Student: The target is RNA polymerase subunit sigma-70 from an unclassified Sporosarcina, possibly just one domain of it: MKKRGKIKKGLVSQLKENGTTAQHHMDMVDNYLTMWDMAQALEVDFHNNGVKVMTSTGSKINPSIPEYTKTNNQMLRLLSEMGLKPVRQEPEVDPDEDY

The starting design is a 90-residue minibinder: HLSKEEKEEAYQKYLRSMINQNLDLIEPPLHVAAHVLKPGSPASKIVLKPAEKLIKKVERYLKQAKKPMKKAEKKLKKYKKIYKKLKKQQ

Co-folded model of the target and the binder:
């Protein structure tokens, strides 16, 4: 099952537990997934093209990075408006990451 | 336990909130497609799909809103023009 489908199922399951499966909540789930699709495309972009890009006026930070941050913030806002929590995954296999 | 009028008022408040929220979500993909990504690239085509979908949602929401939302309509017209220009460049 693709990650997008797992995210959708998780959000719908939380809505069912909350008893909030009205059409407007389902529209918000769709918006969340739409923004997730964009976040993935932006992440691929700055992963492939790097943190800095060349413009006609010189080197600058890749605009995909601030747009990725804005997209993630909008996704968190959508979760809050739906009364949901981010889908939590088990701890990663990299235990060196602190804080 | 809401009356019919209270449900309709709540729905209209929801529509206005969603219109503004979706308008805020349209600008980033248009900006990235216009200024960051190569026209015709796979990433450019991918980010324009969210923009088109959100534009259509705002149009649908505006048809259901009972109060005029002139600022939102103006923003939507602006984004539609930008989207059409970018799509032709693909």
């Amino acid at each position: 099952m693709k990650k997008r489908g797992k995210i959708k199922k998780g959000l719908v399951s939380q809505l069912k537990e909350n008893g909030t499966t009205a059409q407007h909540h389902m529209d918000m789930v769709d918006n969340y997934l739409t923004m997730w699709d964009m976040a993935q495309a932006l992440e691929v972009d700055f992963h492939n093209n790097g943190v800095k890009v060349m413009t006609s006026t010189g080197s600058k930070i890749n605009p995909s990075i601030p747009e990725y941050t804005k997209t993630n913030n909008q996704m968190l806002r959508l979760l809050s408006e739906m009364g949901l929590k981010p889908v939590r995954q088990e701890p990663e296999v990299d235990p060196d990451e602190d804080y | 336990h809401l009356s019919k009028e209270e449900k309709e008022e709540a729905y209209q408040k929801y529509l206005r909130s969603m219109i503004n929220q979706n308008l805020d979500l349209i600008e980033p993909p248009l900006h990235v497609a216009a200024h960051v990504l190569k026209p015709g690239s796979p990433a450019s085509k991918i980010v324009l799909k969210p923009a088109e979908k959100l534009i259509k949602k705002v149009e649908r929401y505006l048809k259901q809103a009972k109060k005029p939302m002139k600022k939102a309509e103006k923003k939507l017209k602006k984004y539609k023009k930008i989207y059409k220009k970018l799509k032709k460049q693909q």

Where do they meet?

Tutor: On a helical face of the target. The binder's first helix covers a largely nonpolar strip that includes target Met28, Met35, Met38 and Leu42. Its second helix brings Lys53 and Lys57 to a polar patch around target Asp30, Asn31 and Thr34. Every structure and every effect on binding here is computed rather than measured.

Student: What happens with threonine in place of Asp24, in the binder's first helix?

Tutor: Predicted affinity is about the same. Either side chain only grazes target Gln74, so there seems little to gain or lose. The starting sequence remains the working design.

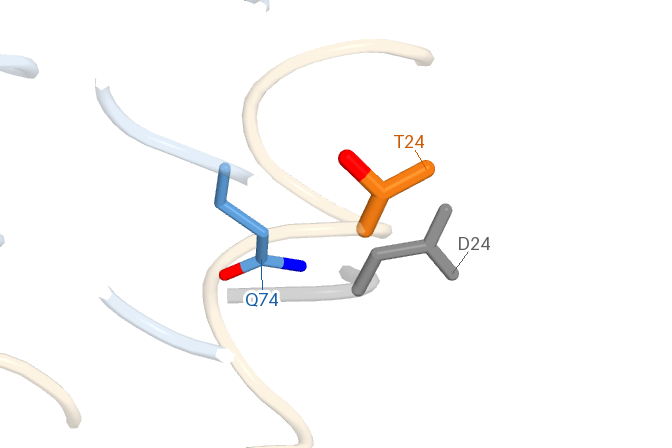
Threonine in place of Asp24 near target Gln74, with the old side chain gray, the new one orange and the target's residues blue. In every panel, a dashed line is a polar contact in that particular model; only those that persist from model to model count as bonds in the text.

Student: And tyrosine in place of Lys57, in the second helix?

Tutor: That variant ranks worse and is dropped. Lysine forms a salt bridge with target Asp30 and hydrogen bonds to target Asn31 and the backbone of Asp27. Tyrosine cannot be placed reliably, but losing the positive charge beside an acidic patch is a plausible cost.

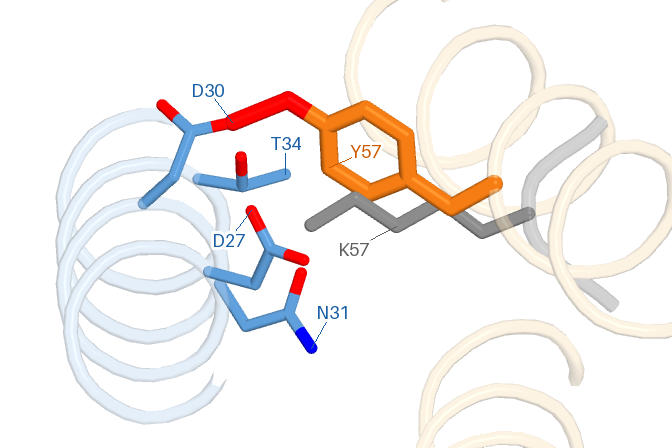
Tyrosine in place of Lys57, with target Asp27, Asp30, Asn31 and Thr34.

Student: How about histidine in place of Pro29, with aspartate in place of Leu37?

Tutor: The modelled interaction gets weaker, so neither stays. Pro29, in the first helix, rests on target Met38, and Leu37, in the following loop, lies against target Asp45. The new arrangement is uncertain. Two aspartates might repel each other, but the mutations' effects cannot be separated.

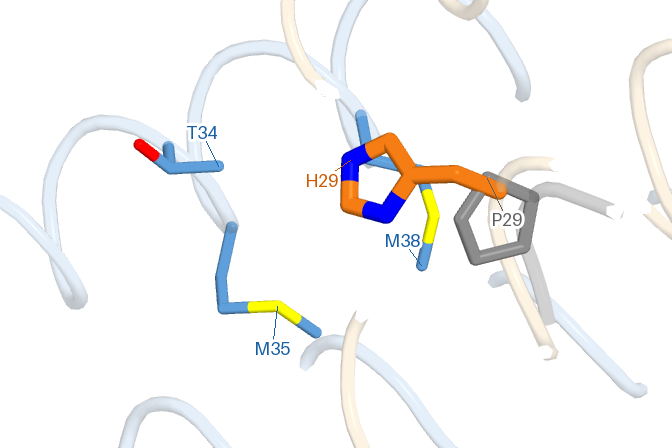
Histidine in place of Pro29, with target Thr34, Met35 and Met38.

Student: What about leucine in place of Gln21 and isoleucine in place of Val36, both in the first helix?

Tutor: Predicted affinity is far lower, and the working design stands. Gln21 lies against target Leu78 and hydrogen bonds to Glu81, while binder Val36 touches target Pro63. Leucine's side chain cannot make that bond and isoleucine needs more room, though without a dependable pose either explanation is tentative.

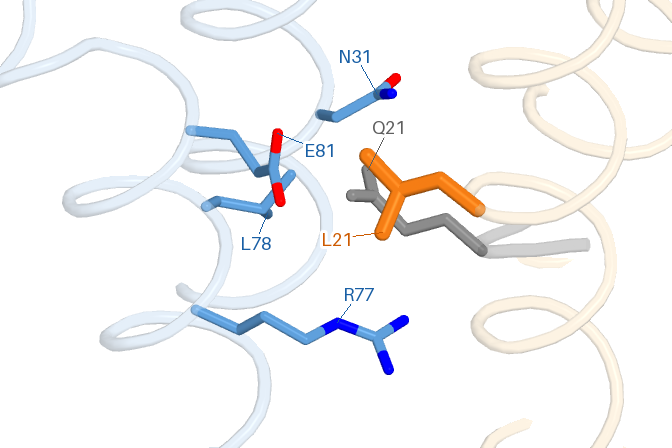
Leucine in place of Gln21, with target Asn31, Arg77, Leu78 and Glu81.

Student: What does leucine in place of Pro50 do in the second helix?

Tutor: It ranks far better and becomes the working design. Proline touches only target Thr34, whereas leucine also reaches target Asp37 and Met38. Elsewhere, binder Leu25 gains contact with target Leu78 and binder Ala43 with target Ala41, although binder Lys57 loses its bond to the target backbone. The longer nonpolar side chain probably fills spare space, and removing proline may also suit the helix.

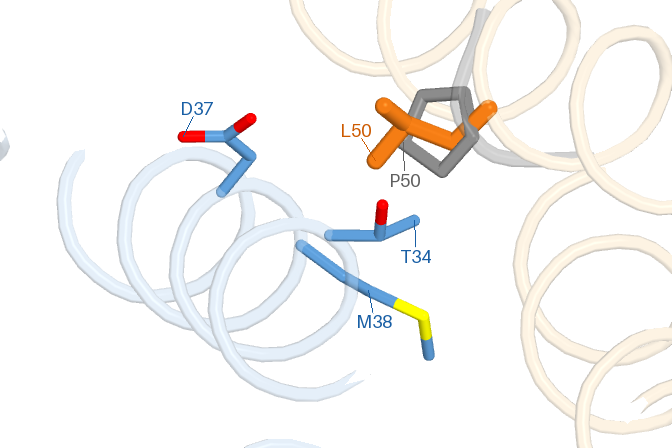
Leucine in place of Pro50, with target Thr34, Asp37 and Met38.

Student: On that design, what about valine in place of Ile46 and arginine in place of Lys57?

Tutor: The pair ranks worse and is set aside. Valine still touches target Ala41 from the second helix. Arginine keeps the salt bridge to target Asp30 and the hydrogen bond to Asn31, and also packs against that aspartate. These contacts do not explain the decline.

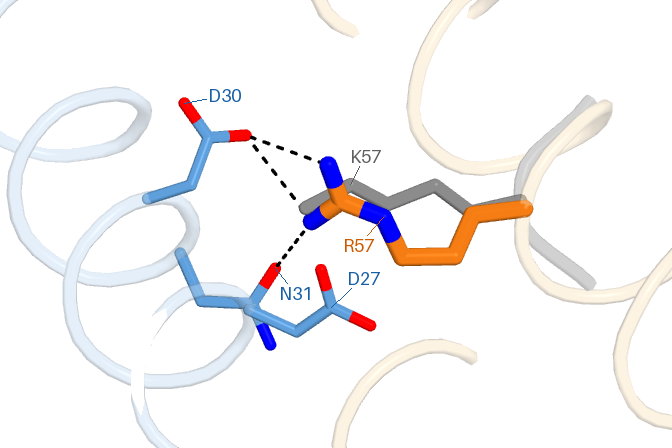
Arginine in place of Lys57, with target Asp27, Asp30 and Asn31.

Student: And phenylalanine in place of Gln21, with glutamate in place of Asp24?

Tutor: The modelled interaction gets much weaker, so both are discarded. In the working design Gln21 hydrogen bonds to target Asn31 and Glu81, while binder Asp24 hardly meets the target. No trustworthy pose emerges, but a bulky ring unable to form those bonds is a reasonable suspect.

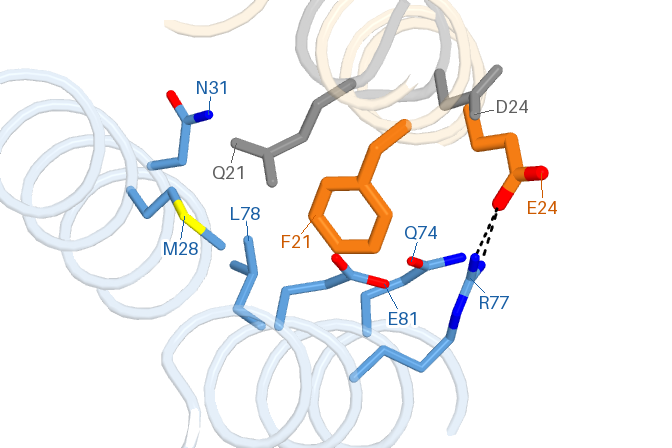
Phenylalanine in place of Gln21 and glutamate in place of Asp24, with target Met28, Asn31, Gln74, Arg77, Leu78 and Glu81.

Student: What happens with tyrosine in place of Leu37?

Tutor: Predicted affinity falls sharply, and leucine stays. With only one mutation, the loss belongs to this loop position. Leucine fits against target Asp45, and a larger, rigid ring may not, though where the tyrosine would sit is unresolved.

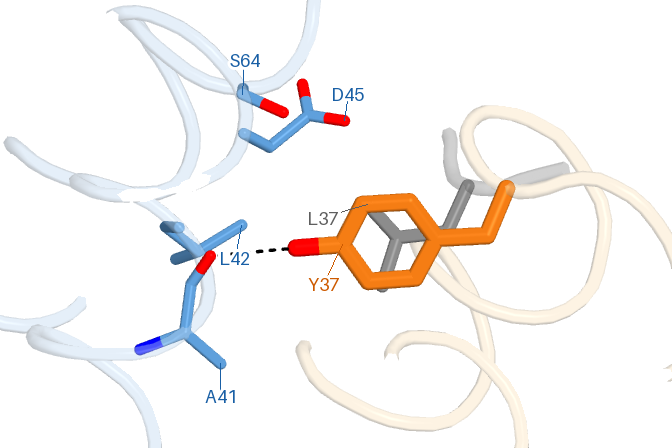
Tyrosine in place of Leu37, with target Ala41, Leu42, Asp45 and Ser64.

Student: How about aspartate in place of Pro29 and phenylalanine in place of Leu37?

Tutor: This variant ranks far worse and is not kept. The original residues touch target Met38 and Asp45 respectively, and their replacements have no reliable placement. A charge beside methionine could be costly, as could another ring in the loop.

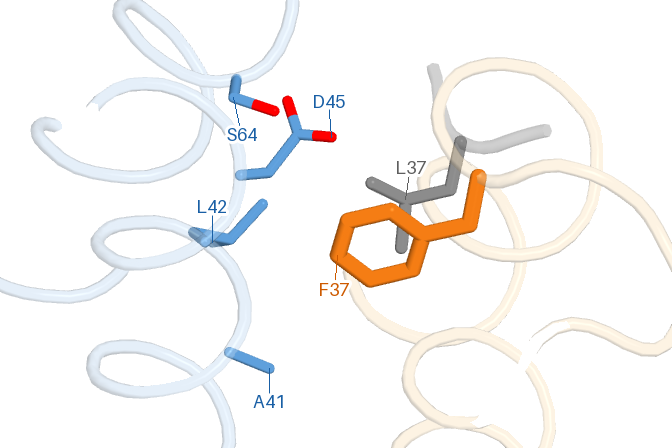
Phenylalanine in place of Leu37, with target Ala41, Leu42, Asp45 and Ser64.

Student: What about methionine in place of Leu50, with phenylalanine in place of Tyr61?

Tutor: Predicted affinity is much lower, so the working design is unchanged. Methionine touches the same target residues as leucine. Phenylalanine, further along the second helix, lacks the hydroxyl that bonds to target Asp27 and only brushes it. Binder Tyr14 also loses its bond to the backbone of target His24, and binder Leu25 leaves target Leu78. Either mutation could be responsible.

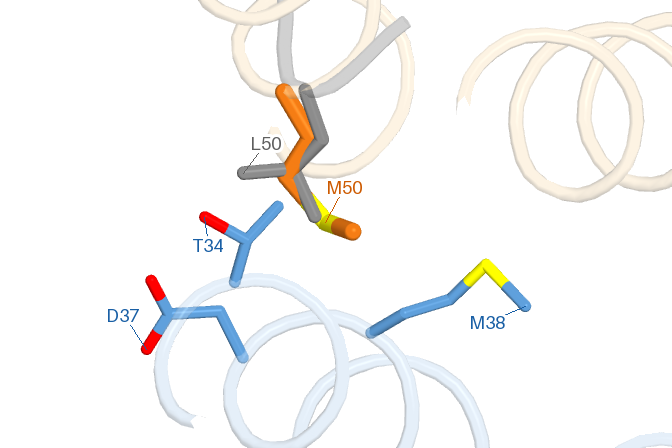
Methionine in place of Leu50, with target Thr34, Asp37 and Met38.

Student: And glutamine in place of Pro28, in the first helix?

Tutor: The modelled interaction gets stronger, and Gln28 joins Leu50 in the working design. Glutamine keeps proline's contact with target Met38, reaches target Lys70, and hydrogen bonds to target Thr71 and to both the side chain and backbone of Glu67. Its length and amide tip appear to suit the border between nonpolar and polar surface.

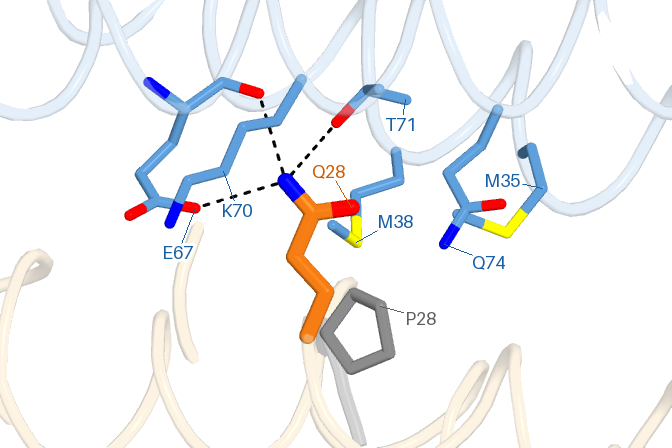
Glutamine in place of Pro28, with target Met35, Met38, Glu67, Lys70, Thr71 and Gln74.

Student: What comes of threonine in place of Asn22 and valine in place of Pro29?

Tutor: Predicted affinity is higher, and both are carried forward. Asn22 by now only skims target Asn31, whereas threonine hydrogen bonds to it. Valine touches target Met35 as well as Met38. Binder Gln28 trades its bonds to target Glu67 and Thr71 for one to Gln74 and contact with Met35, and binder Leu25 settles against target Gln74. The gain may come from either mutation or from the shared rearrangement.

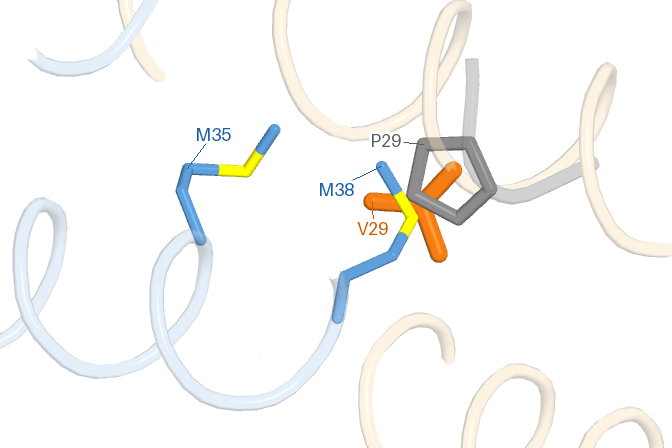
Valine in place of Pro29, with target Met35 and Met38.

Student: What about leucine in place of Lys75, in the third helix?

Tutor: The ranking is essentially unchanged, so lysine stays. Neither residue makes lasting contact with the target, which is probably why even removing a charge matters so little.

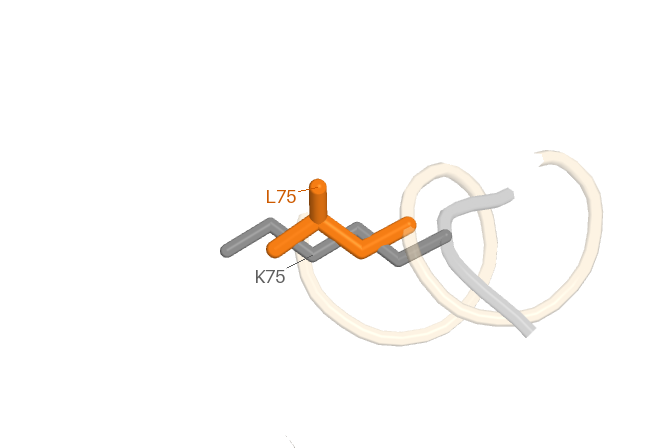
Leucine in place of Lys75, with no target residue close enough to be drawn.

Student: And glutamine in place of Leu25, with proline in place of Tyr61?

Tutor: The modelled interaction becomes far weaker, and neither is adopted. Leu25, in the first helix, lies against target Asn31, Met35 and Gln74. Glutamine adds a bond to the backbone of that asparagine but loses target Gln74. Binder Tyr61 only brushes target Asp27 at this stage, and proline makes no stable contact and may distort its helix. Binder Met18, Gln21 and Val29 also lose their links to target Asp27, Glu81 and Met35 respectively.

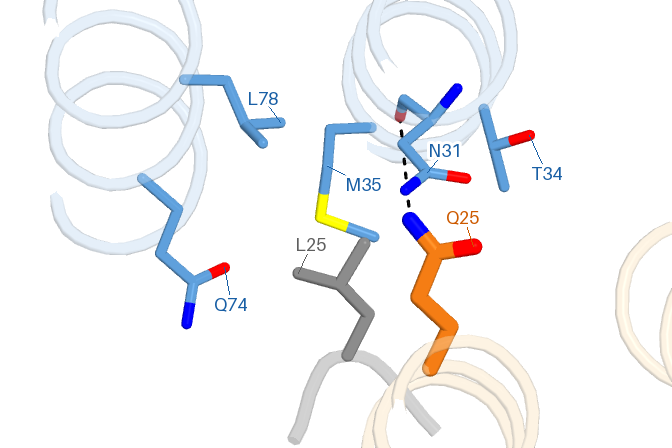
Glutamine in place of Leu25, with target Asn31, Thr34, Met35, Gln74 and Leu78.

Student: How about leucine in place of Gln21, with glutamate in place of Leu54?

Tutor: That ranks far worse, so it is dropped too. Leucine gives up glutamine's contacts with target Asn31, Leu78 and Glu81. Glutamate, in the second helix, keeps the contact with target Thr34 and adds a hydrogen bond, but brings negative charge near target Asp30. Binder Leu25 shifts from target Gln74 to Thr34, while binder Met18 and Thr22 lose their links to target Met28 and Asn31 respectively. Lost bonds and repulsion could both contribute.

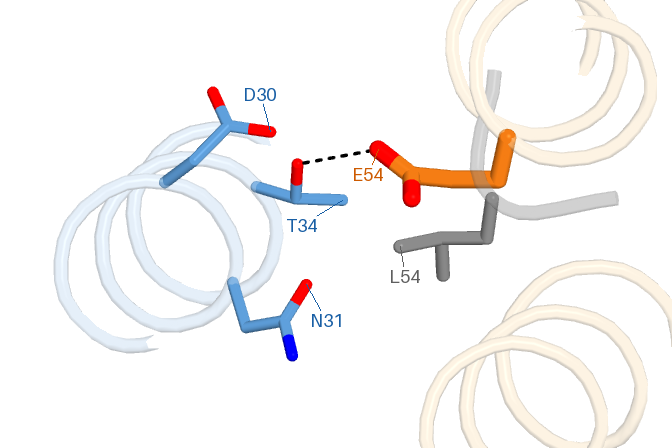
Glutamate in place of Leu54, with target Asp30, Asn31 and Thr34.

Student: What about glutamine in place of Leu25, paired with asparagine in place of Lys53?

Tutor: Predicted affinity is far lower, and the working design holds. Glutamine again bonds to the backbone of target Asn31 and loses Gln74. Binder Lys53, despite sitting near the positive target Arg4, makes a salt bridge to target Asp30 and a hydrogen bond to Thr34, and the shorter asparagine makes neither. Binder Lys57 loses its salt bridge too. Binder Gln28 gains a bond to target Thr71, but it and Val29 leave target Met35. New hydrogen bonds apparently fail to repay the lost packing and charge pairing, though neither mutation is tested alone.

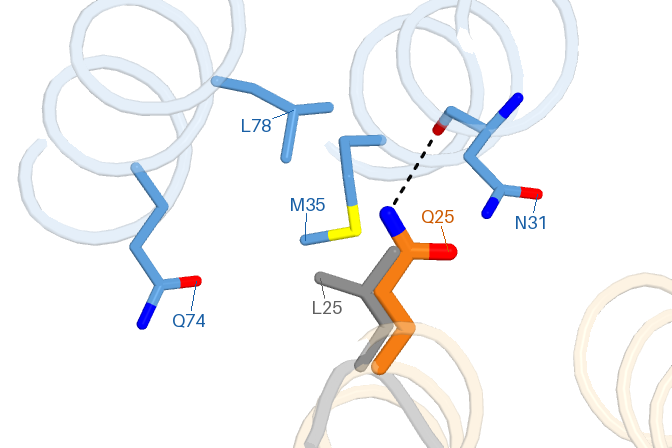
Glutamine in place of Leu25, with target Asn31, Met35, Gln74 and Leu78.

Student: Which design comes out best overall?

Tutor: The one with threonine in place of Asn22, glutamine in place of Pro28, valine in place of Pro29 and leucine in place of Pro50. It ranks far better than the start, and its interface is predicted with confidence: HLSKEEKEEAYQKYLRSMINQTLDLIEQVLHVAAHVLKPGSPASKIVLKLAEKLIKKVERYLKQAKKPMKKAEKKLKKYKKIYKKLKKQQ

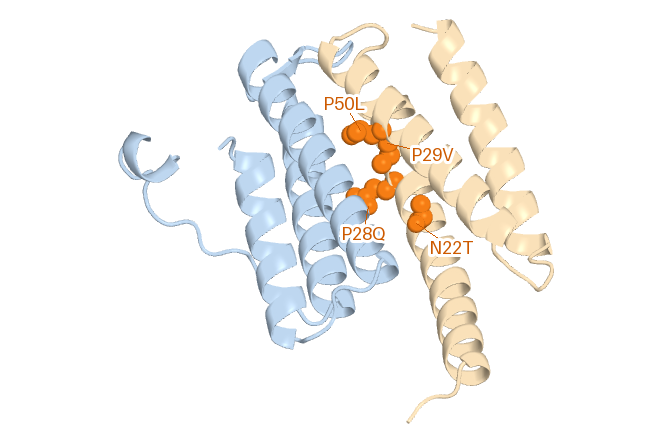
The whole final complex, with the target pale blue, the binder pale orange and the side chains that differ from the start as orange spheres.

Student: So what does this target want from a binder?

Tutor: The predictions favor aliphatic side chains over target Met35 and Met38. Binder Leu50 has the clearest support, with Leu25 and Val29 alongside it. Binder Tyr14, Met18, Val32, Val36 and Leu37 extend the packing in both directions. Around that strip, the predictions favor neutral hydrogen bonding groups on the binder: Gln21 for target Asn31 and Glu81, Thr22 for target Asn31, and Gln28 for target Gln74. They also favor keeping binder Lys53 and Lys57 beside target Asp30.

They disfavor tyrosine at binder positions 37 and 57. Less certainly, because the evidence comes from paired mutations, they argue against nonpolar residues at 21, glutamine at 25, acidic residues at 29, 37 or 54, and replacing Lys53 or Tyr61.